# Reading a minibinder's interface with a cyclic nucleotide-binding domain

The target, a cyclic nucleotide-binding domain-containing protein from a Rhodospirillaceae bacterium: MDMEQKSYSGGEIIFSEGDDGDSAFLVASGAVEISMMSEKGKEVLGTIKQGQMFGEMALISDKPRSATAAAASDTICILVPQIVFDSELKGSSALMQSLVINLIGHIRSLMGQLDDARKVPDVIFHRPTDHKTYTRDD

The starting 89-residue minibinder: SEVEKFNQIMRVAKRNLIEMVASGKVTKFQAVQKLKNAGLILIRFVAAGLSIASFSDEVVDESVRILTETPDPAEAERLFFEYAKRFSN

This is the structural model for those sequences.
Amino acid sequence: MDMEQKSYSGGEIIFSEGDDGDSAFLVASGAVEISMMSEKGKEVLGTIKQGQMFGEMALISDKPRSATAAAASDTICILVPQIVFDSELKGSSALMQSLVINLIGHIRSLMGQLDDARKVPDVIFHRPTDHKTYTRDD
Amino acid sequence: SEVEKFNQIMRVAKRNLIEMVASGKVTKFQAVQKLKNAGLILIRFVAAGLSIASFSDEVVDESVRILTETPDPAEAERLFFEYAKRFSN
């Protein structure tokens, strides 16, 4: 069995930042609020809407949930269990496995950089507008 | 290699998205979603048997523009495949 549905009432926590995760979620109806805890308290990052997925990062690595997910309204999610996901990933090529793992790393890095902009000095040595200097095109 | 080029594209995309957040073009959440979608599109491209390993810096830059600046994710994927598949060797 590859999927089951779960219903959540508005305000209900689906998972919390730091939890072990064993499923990804697809929003079948409703909406899910994503948040993180920062020095200033809870920071709402945004909303996952119908047709979008969340929680998939914890499935691809053993790392805990990187954010809290709560139903923003009455919400139905389709669950993809980690065991099913891992089995499908193991059946893929070494190349695909590597790309997925690297994707997770880049997403966590971006989330950390965006969160840390308020907590620690920016360590980027170039201004954001200078990235065009890396191209040979005119 | 595919992995090295994937990482190059993702680093350039990440830099662009940080700049877009700083300039107010997108929120932090939107930037994270755009990077996730960009990576998934690249993975689907490679999974379709197409290669990114030989992308020049010019192709990388245009790919990143398409992936990060096209508002609709499905359109971003369509435009990326249309543009990039001819550079697959």

The site combined a largely hydrophobic helical face of the target, from Leu95 to Ala117, with Glu56 and strand residues including Ile34, Leu45, Gly46 and Met53. The binder met it through its first two helices.

All structures and binding effects here were computed, and none was tested experimentally. Each variant changed the binder and was compared with the reference, the best design up to that point.

## 1. Positions 6 and 28

The first variant changed phenylalanine 6 to tryptophan and lysine 28 to leucine. Phe6 had packed against target Leu99, Asn102 and Leu103; Lys28 had touched target Leu114 and hydrogen-bonded to its backbone.

The pair was computed to be unfavorable and was dropped. Trp6 added target His106, but Leu28 and binder Asn7 lost hydrogen bonds, which may have outweighed that gain.

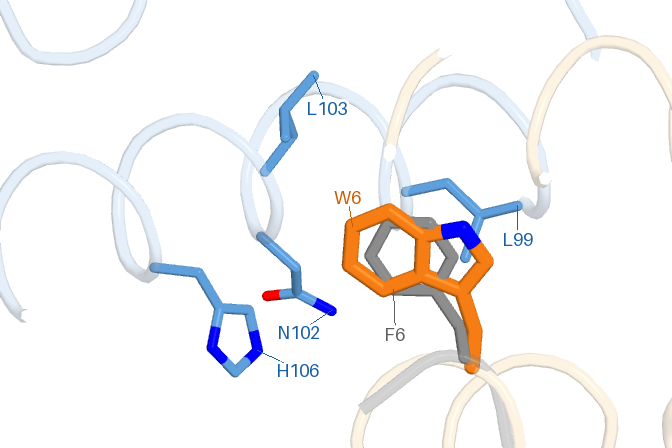
Phenylalanine 6 to tryptophan beside target Leu99, Asn102, Leu103 and His106, with the old side chain gray, the new orange and the target blue. Dashes in these pictures mark polar contacts in a single prediction; the text goes by what most predictions agree on, which may be fewer bonds.

## 2. Positions 16 and 29

Asparagine 16 to aspartate accompanied phenylalanine 29 to methionine. Asn16 had no consistent target contact, while Phe29 lay against target Ile34, Leu45, Gly46 and Ile48.

Predicted affinity was about the same, and the reference stayed. Neither new residue held a contact, so the contacts did not explain why losing the ring was tolerated.

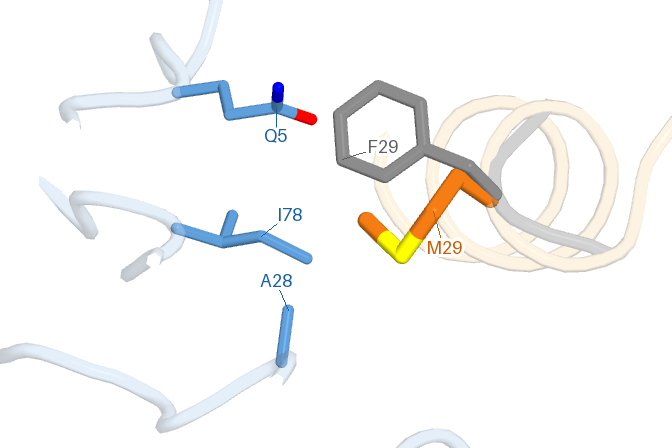
Phenylalanine 29 to methionine, with the old binder overlaid on the new pose, near target Gln5, Ala28 and Ile78.

## 3. Positions 6 and 33

Next came phenylalanine 6 to tyrosine and glutamine 33 to lysine. Phe6 had rested on target Leu99, Asn102 and Leu103, and Gln33 had grazed target Ile48.

The variant was expected to reduce affinity and was set aside. Tyr6 kept the same partners, and Lys33 had none. Placing a hydroxyl near leucines may have been costly, but neither change was tested alone.

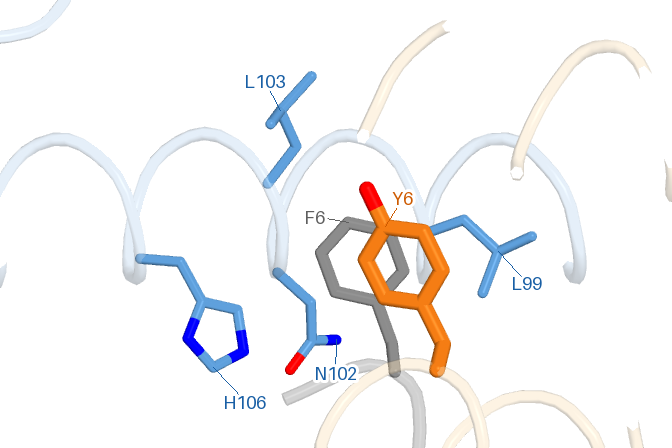
Phenylalanine 6 to tyrosine among target Leu99, Asn102, Leu103 and His106.

## 4. Positions 33 and 58

Glutamine 33 to methionine was paired with glutamate 58 to aspartate. Only Gln33 had reached the target, brushing Ile48.

The computed effect was neutral, and neither was kept. Met33 packed against target Ile48 and Gln52, apparently to little benefit.

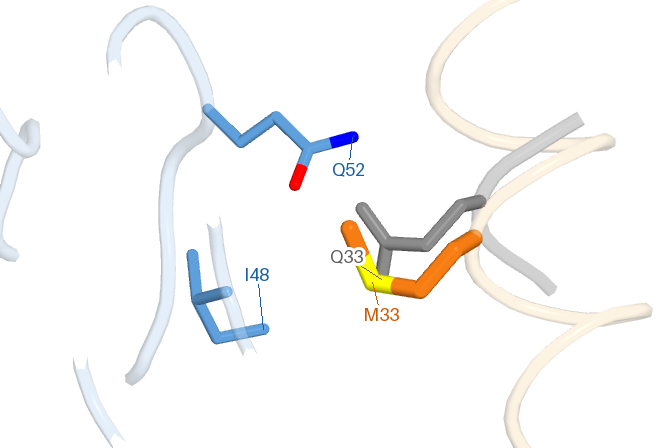
Glutamine 33 to methionine beside target Ile48 and Gln52.

## 5. Position 57

Aspartate 57 to glutamate altered a third-helix residue with no lasting target contact.

Expected affinity held level, as did the reference. Glu57 kept the charge and also found no partner, although binder Pro73 gained contact with target Gln52.

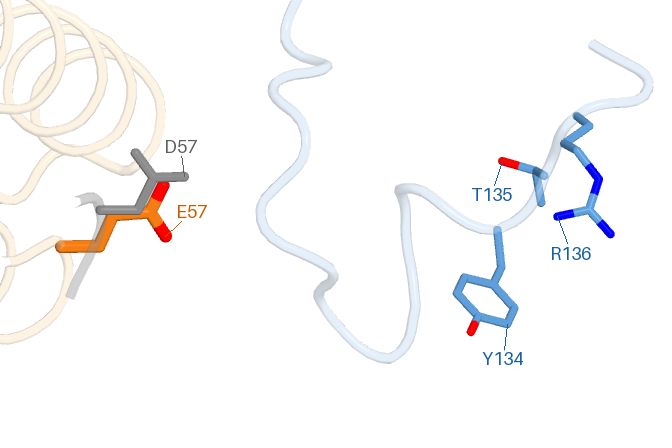
Aspartate 57 to glutamate near target Tyr134, Thr135 and Arg136.

## 6. Positions 32 and 35

In the second helix, valine 32 to tyrosine joined leucine 35 to valine. Val32 had touched target Leu110 and Met111, and Leu35 target His106 and Leu110.

This combination was computed to be favorable and became the reference. Tyr32 packed against target Met57, Ile107 and Met111 and hydrogen-bonded to Glu56, while Val35 met target Ile107 and Leu110. Tyrosine plausibly suited a hydrophobic surface edged by a carboxylate, though the smaller neighbor may also have helped.

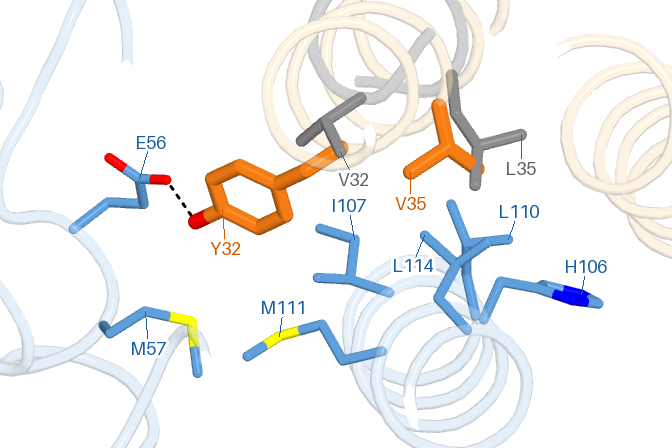
Valine 32 to tyrosine and leucine 35 to valine among target Glu56, Met57, Ile107, Leu110 and Met111.

## 7. Position 25

Lysine 25 to glutamate reversed a loop charge that had no regular target partner.

No appreciable effect on affinity was predicted, and the change was not retained. Glu25 likewise stayed clear, probably too distant for its charge to matter.

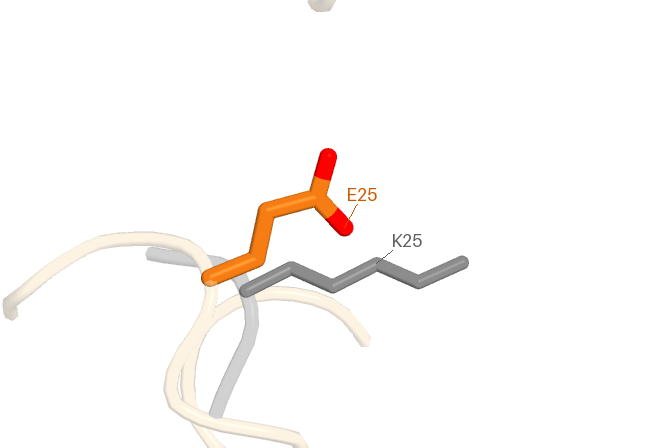
Lysine 25 to glutamate, with no target residue close enough to draw.

## 8. Positions 7 and 28

This variant combined asparagine 7 to leucine with lysine 28 to leucine. Asn7 had hydrogen-bonded to target Asn102 and His106, and Lys28 to the target backbone at Leu114 and Arg118.

It was computed to be strongly unfavorable and was discarded. No reliable binding pose emerged. Leucine side chains cannot form hydrogen bonds, so losing both polar attachments was a possible cause.

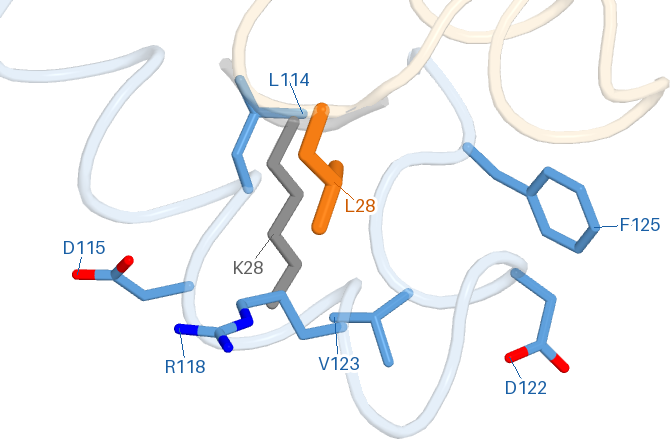
Lysine 28 to leucine near target Leu114, Asp115 and Arg118.

## 9. Positions 28 and 31

Lysine 28 to leucine returned with alanine 31 to methionine. Besides its backbone hydrogen bonds, Lys28 had packed against target Leu114; Ala31 had only skimmed target Leu110 and Leu114.

Together they were expected to enhance affinity, and both were carried forward. Leu28 touched target Leu114, and Met31 reached Leu110. Covering these leucines may have offset lost contacts, including binder Lys14's hydrogen bond to target Ser109. Since Leu28 had also appeared in two unfavorable variants, its own contribution remained uncertain.

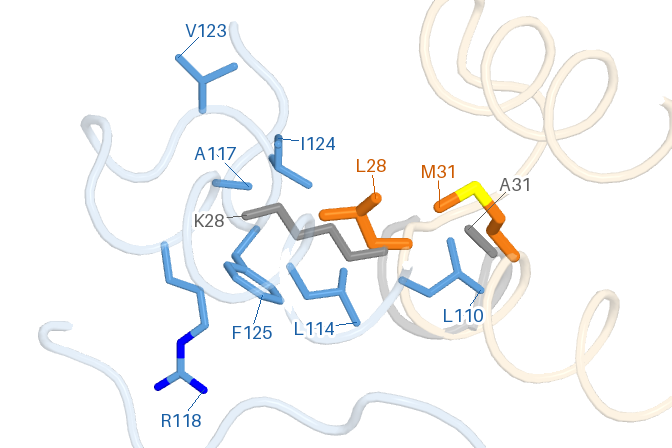
Lysine 28 to leucine and alanine 31 to methionine near target Leu110, Leu114 and Arg118.

## 10. Positions 7 and 32

Asparagine 7 to phenylalanine came with tyrosine 32 to arginine. Asn7 had hydrogen-bonded to target Asn102 and His106; Tyr32 had bonded to target Glu56 and packed against Ile107, Leu110 and Met111.

A large reduction in affinity was expected, so the reference stood. The model could not place the binder with confidence. Removing Asn7's amide or introducing charge among hydrophobic residues could each have been responsible.

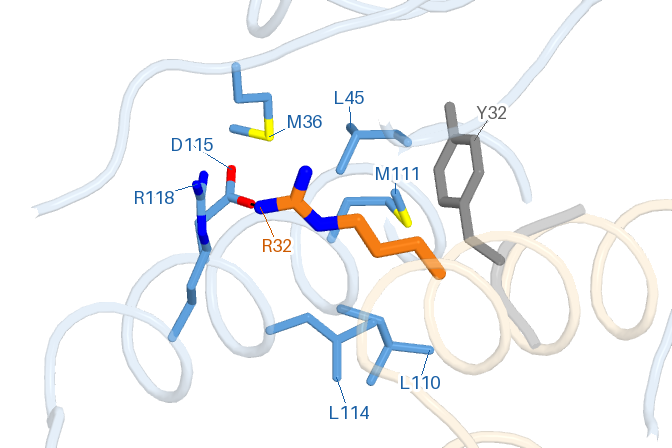
Tyrosine 32 to arginine near target Leu110, Met111 and Leu114.

## 11. Positions 11 and 35

The changes were arginine 11 to glutamine and valine 35 to threonine. Arg11 had lightly touched target His106, and Val35 had rested on target Leu110.

They were computed to be roughly neutral and were not adopted. Gln11 packed against His106, and Thr35 kept Leu110, perhaps because threonine resembles valine in shape.

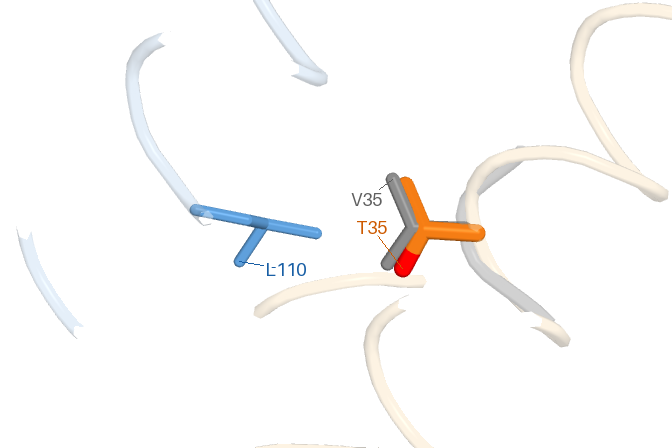
Valine 35 to threonine beside target Leu110.

## 12. Positions 27 and 32

Threonine 27 to serine, in a loop without stable target contacts, accompanied tyrosine 32 to isoleucine. Tyr32 had engaged target Glu56, Ile107, Leu110 and Met111.

The result was computed to be markedly unfavorable, leaving the reference in place. Ile32 touched target Leu110, Met111 and Leu114 but missed Glu56 and Ile107, and binder Lys36 stopped packing against Glu56. With Ser27 still out of contact, losing tyrosine's reach and hydroxyl seemed the likelier cause.

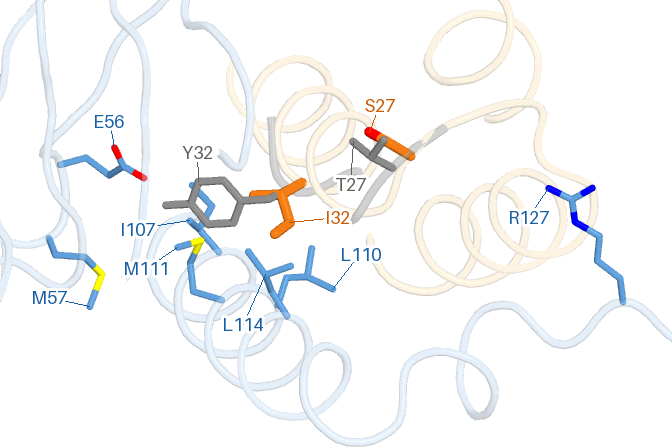
Tyrosine 32 to isoleucine and threonine 27 to serine, with target Glu56, Ile107, Leu110, Met111 and Leu114.

## 13. Positions 25 and 43

Lysine 25 to isoleucine was tried with isoleucine 43 to glutamate. Lys25 had lacked a partner, whereas Ile43 sat against target Leu99, Val100 and Leu103.

Affinity was expected to fall sharply, and the pair was rejected. No dependable pose was found, probably because burying a carboxylate against that nonpolar patch would strip away its water without compensation.

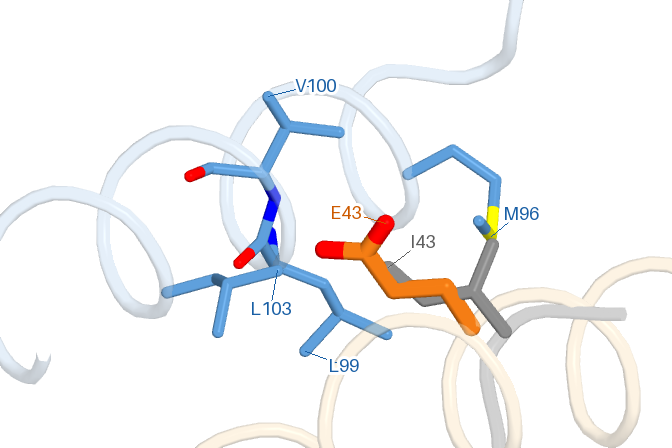
Isoleucine 43 to glutamate near target Met96, Leu99, Val100 and Leu103.

## 14. Position 29

Phenylalanine 29 to leucine replaced the ring covering target Ile34, Leu45, Gly46 and Ile48.

This single change was computed to be strongly unfavorable and was not kept. Leu29 retained only Leu45 and Gly46, and binder Tyr32 lost packing against target Glu56. The ring's breadth probably mattered in this pose, although variant 2 had tolerated its loss.

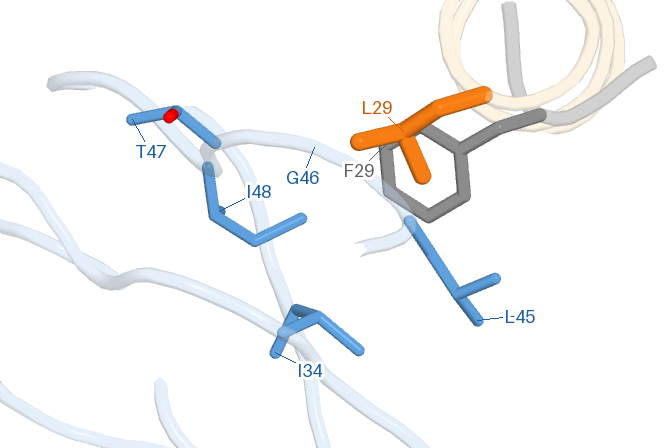
Phenylalanine 29 to leucine beside target Ile34, Leu45, Gly46 and Ile48.

## 15. Positions 3 and 36

Valine 3 to alanine joined lysine 36 to asparagine. Val3 had only brushed the target around Leu99. Lys36 had formed a salt bridge with target Glu56, hydrogen-bonded to the Met53 backbone and packed against Ile107.

The variant was expected to reduce affinity greatly and was dropped. Ala3 still made glancing contacts, but Asn36 kept only Ile107. A short, neutral side chain apparently could not replace lysine's long reach and charge.

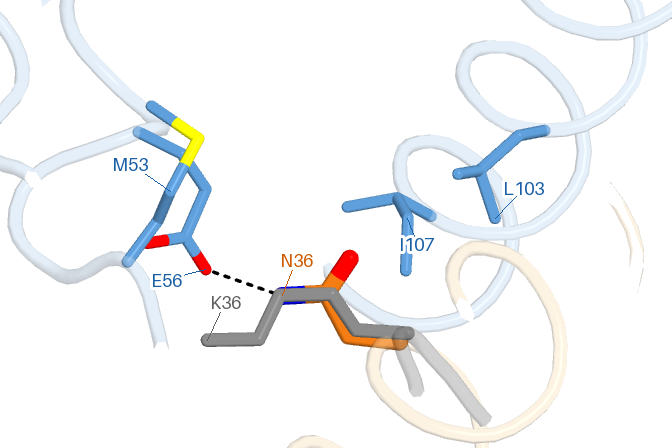
Lysine 36 to asparagine among target Met53, Glu56, Leu103 and Ile107.

## 16. Position 6

Phenylalanine 6 to tryptophan was now made alone, where Phe6 contacted target Leu99, Asn102 and Leu103.

It was computed to be favorable, giving a new reference. Trp6 kept those partners and added target His106, although binder Asn7 lost its hydrogen bond to that histidine. The larger ring likely covered the helix better. Variant 1 had gained the same contact yet fared worse, suggesting that the benefit depended on the surrounding sequence.

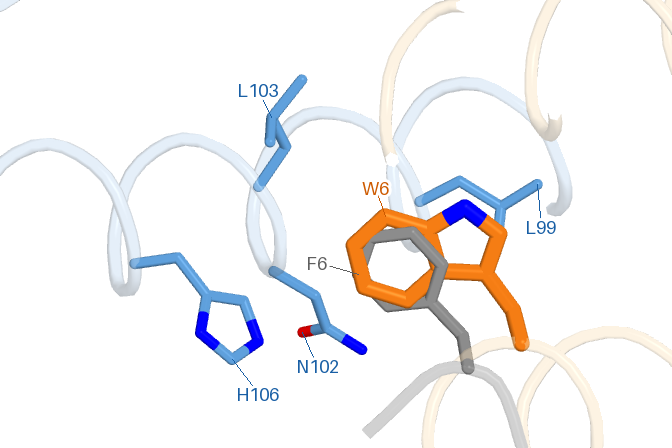
Phenylalanine 6 to tryptophan against target Leu99, Asn102, Leu103 and His106.

## 17. Positions 3 and 7

Valine 3 to isoleucine was combined with asparagine 7 to methionine. Val3 had packed against target Leu99, and Asn7 had hydrogen-bonded to target Asn102.

The pair was computed to be highly unfavorable, and the reference remained. Ile3 moved to target Ser98, and Met7 merely grazed Asn102. Every nonpolar replacement of Asn7 had fared poorly, suggesting that its hydrogen bond mattered, though none was made alone.

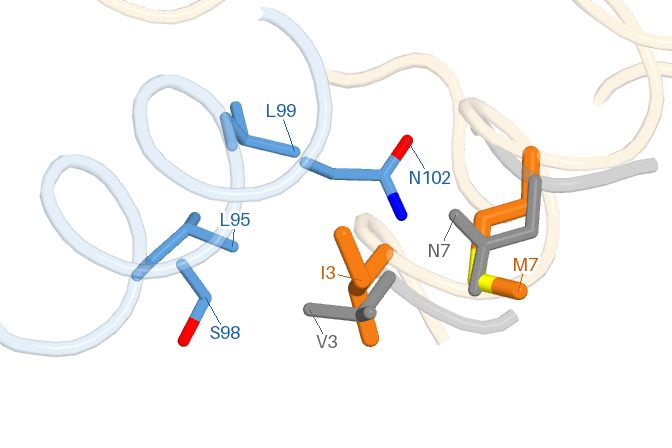
Valine 3 to isoleucine and asparagine 7 to methionine near target Leu95, Ser98, Leu99 and Asn102.

## 18. Position 23

Serine 23 to glutamine lengthened a first-helix residue with no persistent target contact.

Expected affinity was essentially unchanged, and serine stayed. Gln23 also lacked a partner, consistent with a position outside the interface.

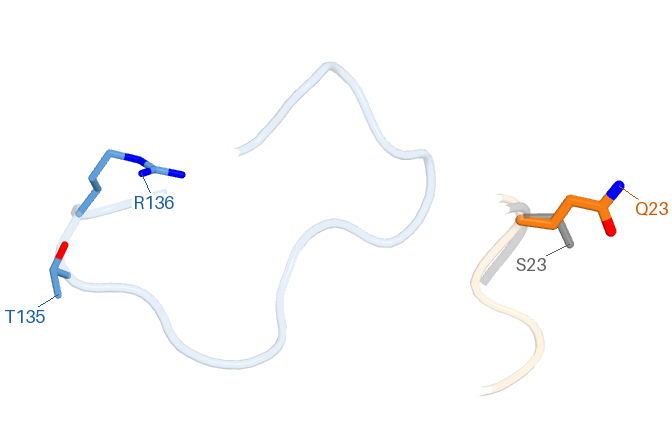
Serine 23 to glutamine near target Thr135 and Arg136.

## 19. Positions 22 and 29

Alanine 22 to valine accompanied phenylalanine 29 to methionine. Ala22 had held no contact; Phe29 had touched target Ile34, Leu45, Gly46 and Leu114.

The variant was expected to reduce affinity substantially and was not adopted. The pose shifted, Val22 brushed target Leu114 and Ala117, and Met29 kept only Leu45 and Gly46. Reduced strand coverage may have contributed, as in variant 14, but Met29 had been tolerated in variant 2, so Val22 or the different background could also have mattered.

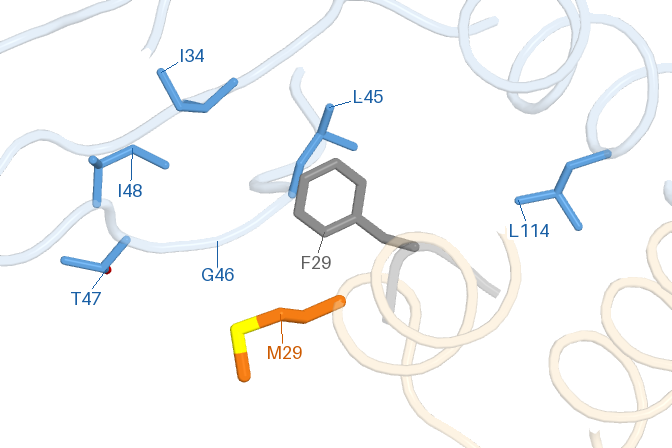
Phenylalanine 29 to methionine near target Ile34, Leu45, Gly46 and Leu114.

## The resulting design

Variant 16 was the best overall: SEVEKWNQIMRVAKRNLIEMVASGKVTLFQMYQKVKNAGLILIRFVAAGLSIASFSDEVVDESVRILTETPDPAEAERLFFEYAKRFSN

It carried Trp6, Leu28, Met31, Tyr32 and Val35. Its interface was modeled with confidence, and its predicted affinity was far better than that of the starting design.

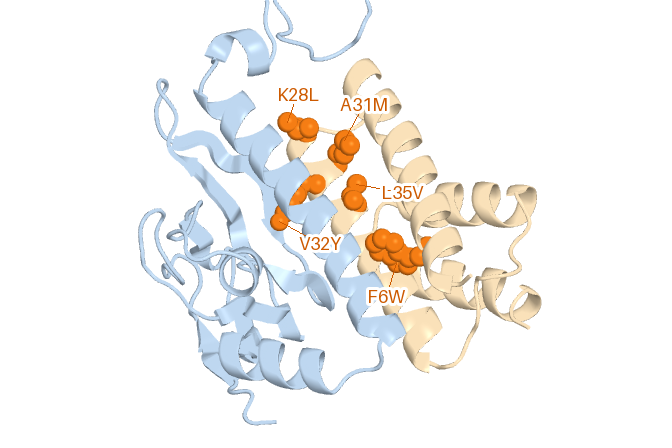
The final complex, with the target pale blue, the binder pale orange and side chains that differ from the start as orange spheres.

## What the target wants

The predictions favored nonpolar coverage of the target's helical face: a large binder ring, Trp6, across target Leu99 to His106, with binder Leu40, Ile43 and Val46 on the neighboring hydrophobic patch. Binder Phe29 covered the target's strands, while Val35, or threonine in its place, met target Leu110. Binder Leu28 and Met31 were favored as a pair, though Met31 held no consistent target contact in the final model.

The favored polar groups had specific partners. Binder Tyr32 combined packing with a hydrogen bond to target Glu56, binder Lys36 reached target Glu56 and the Met53 backbone, and binder Asn7 bonded to target Asn102.

The predictions, mostly from paired changes, argued against charge at binder positions 32 and 43, shorter side chains at 32 and 36, nonpolar residues at 7, and leucine at 29. Changes outside the interface offered little.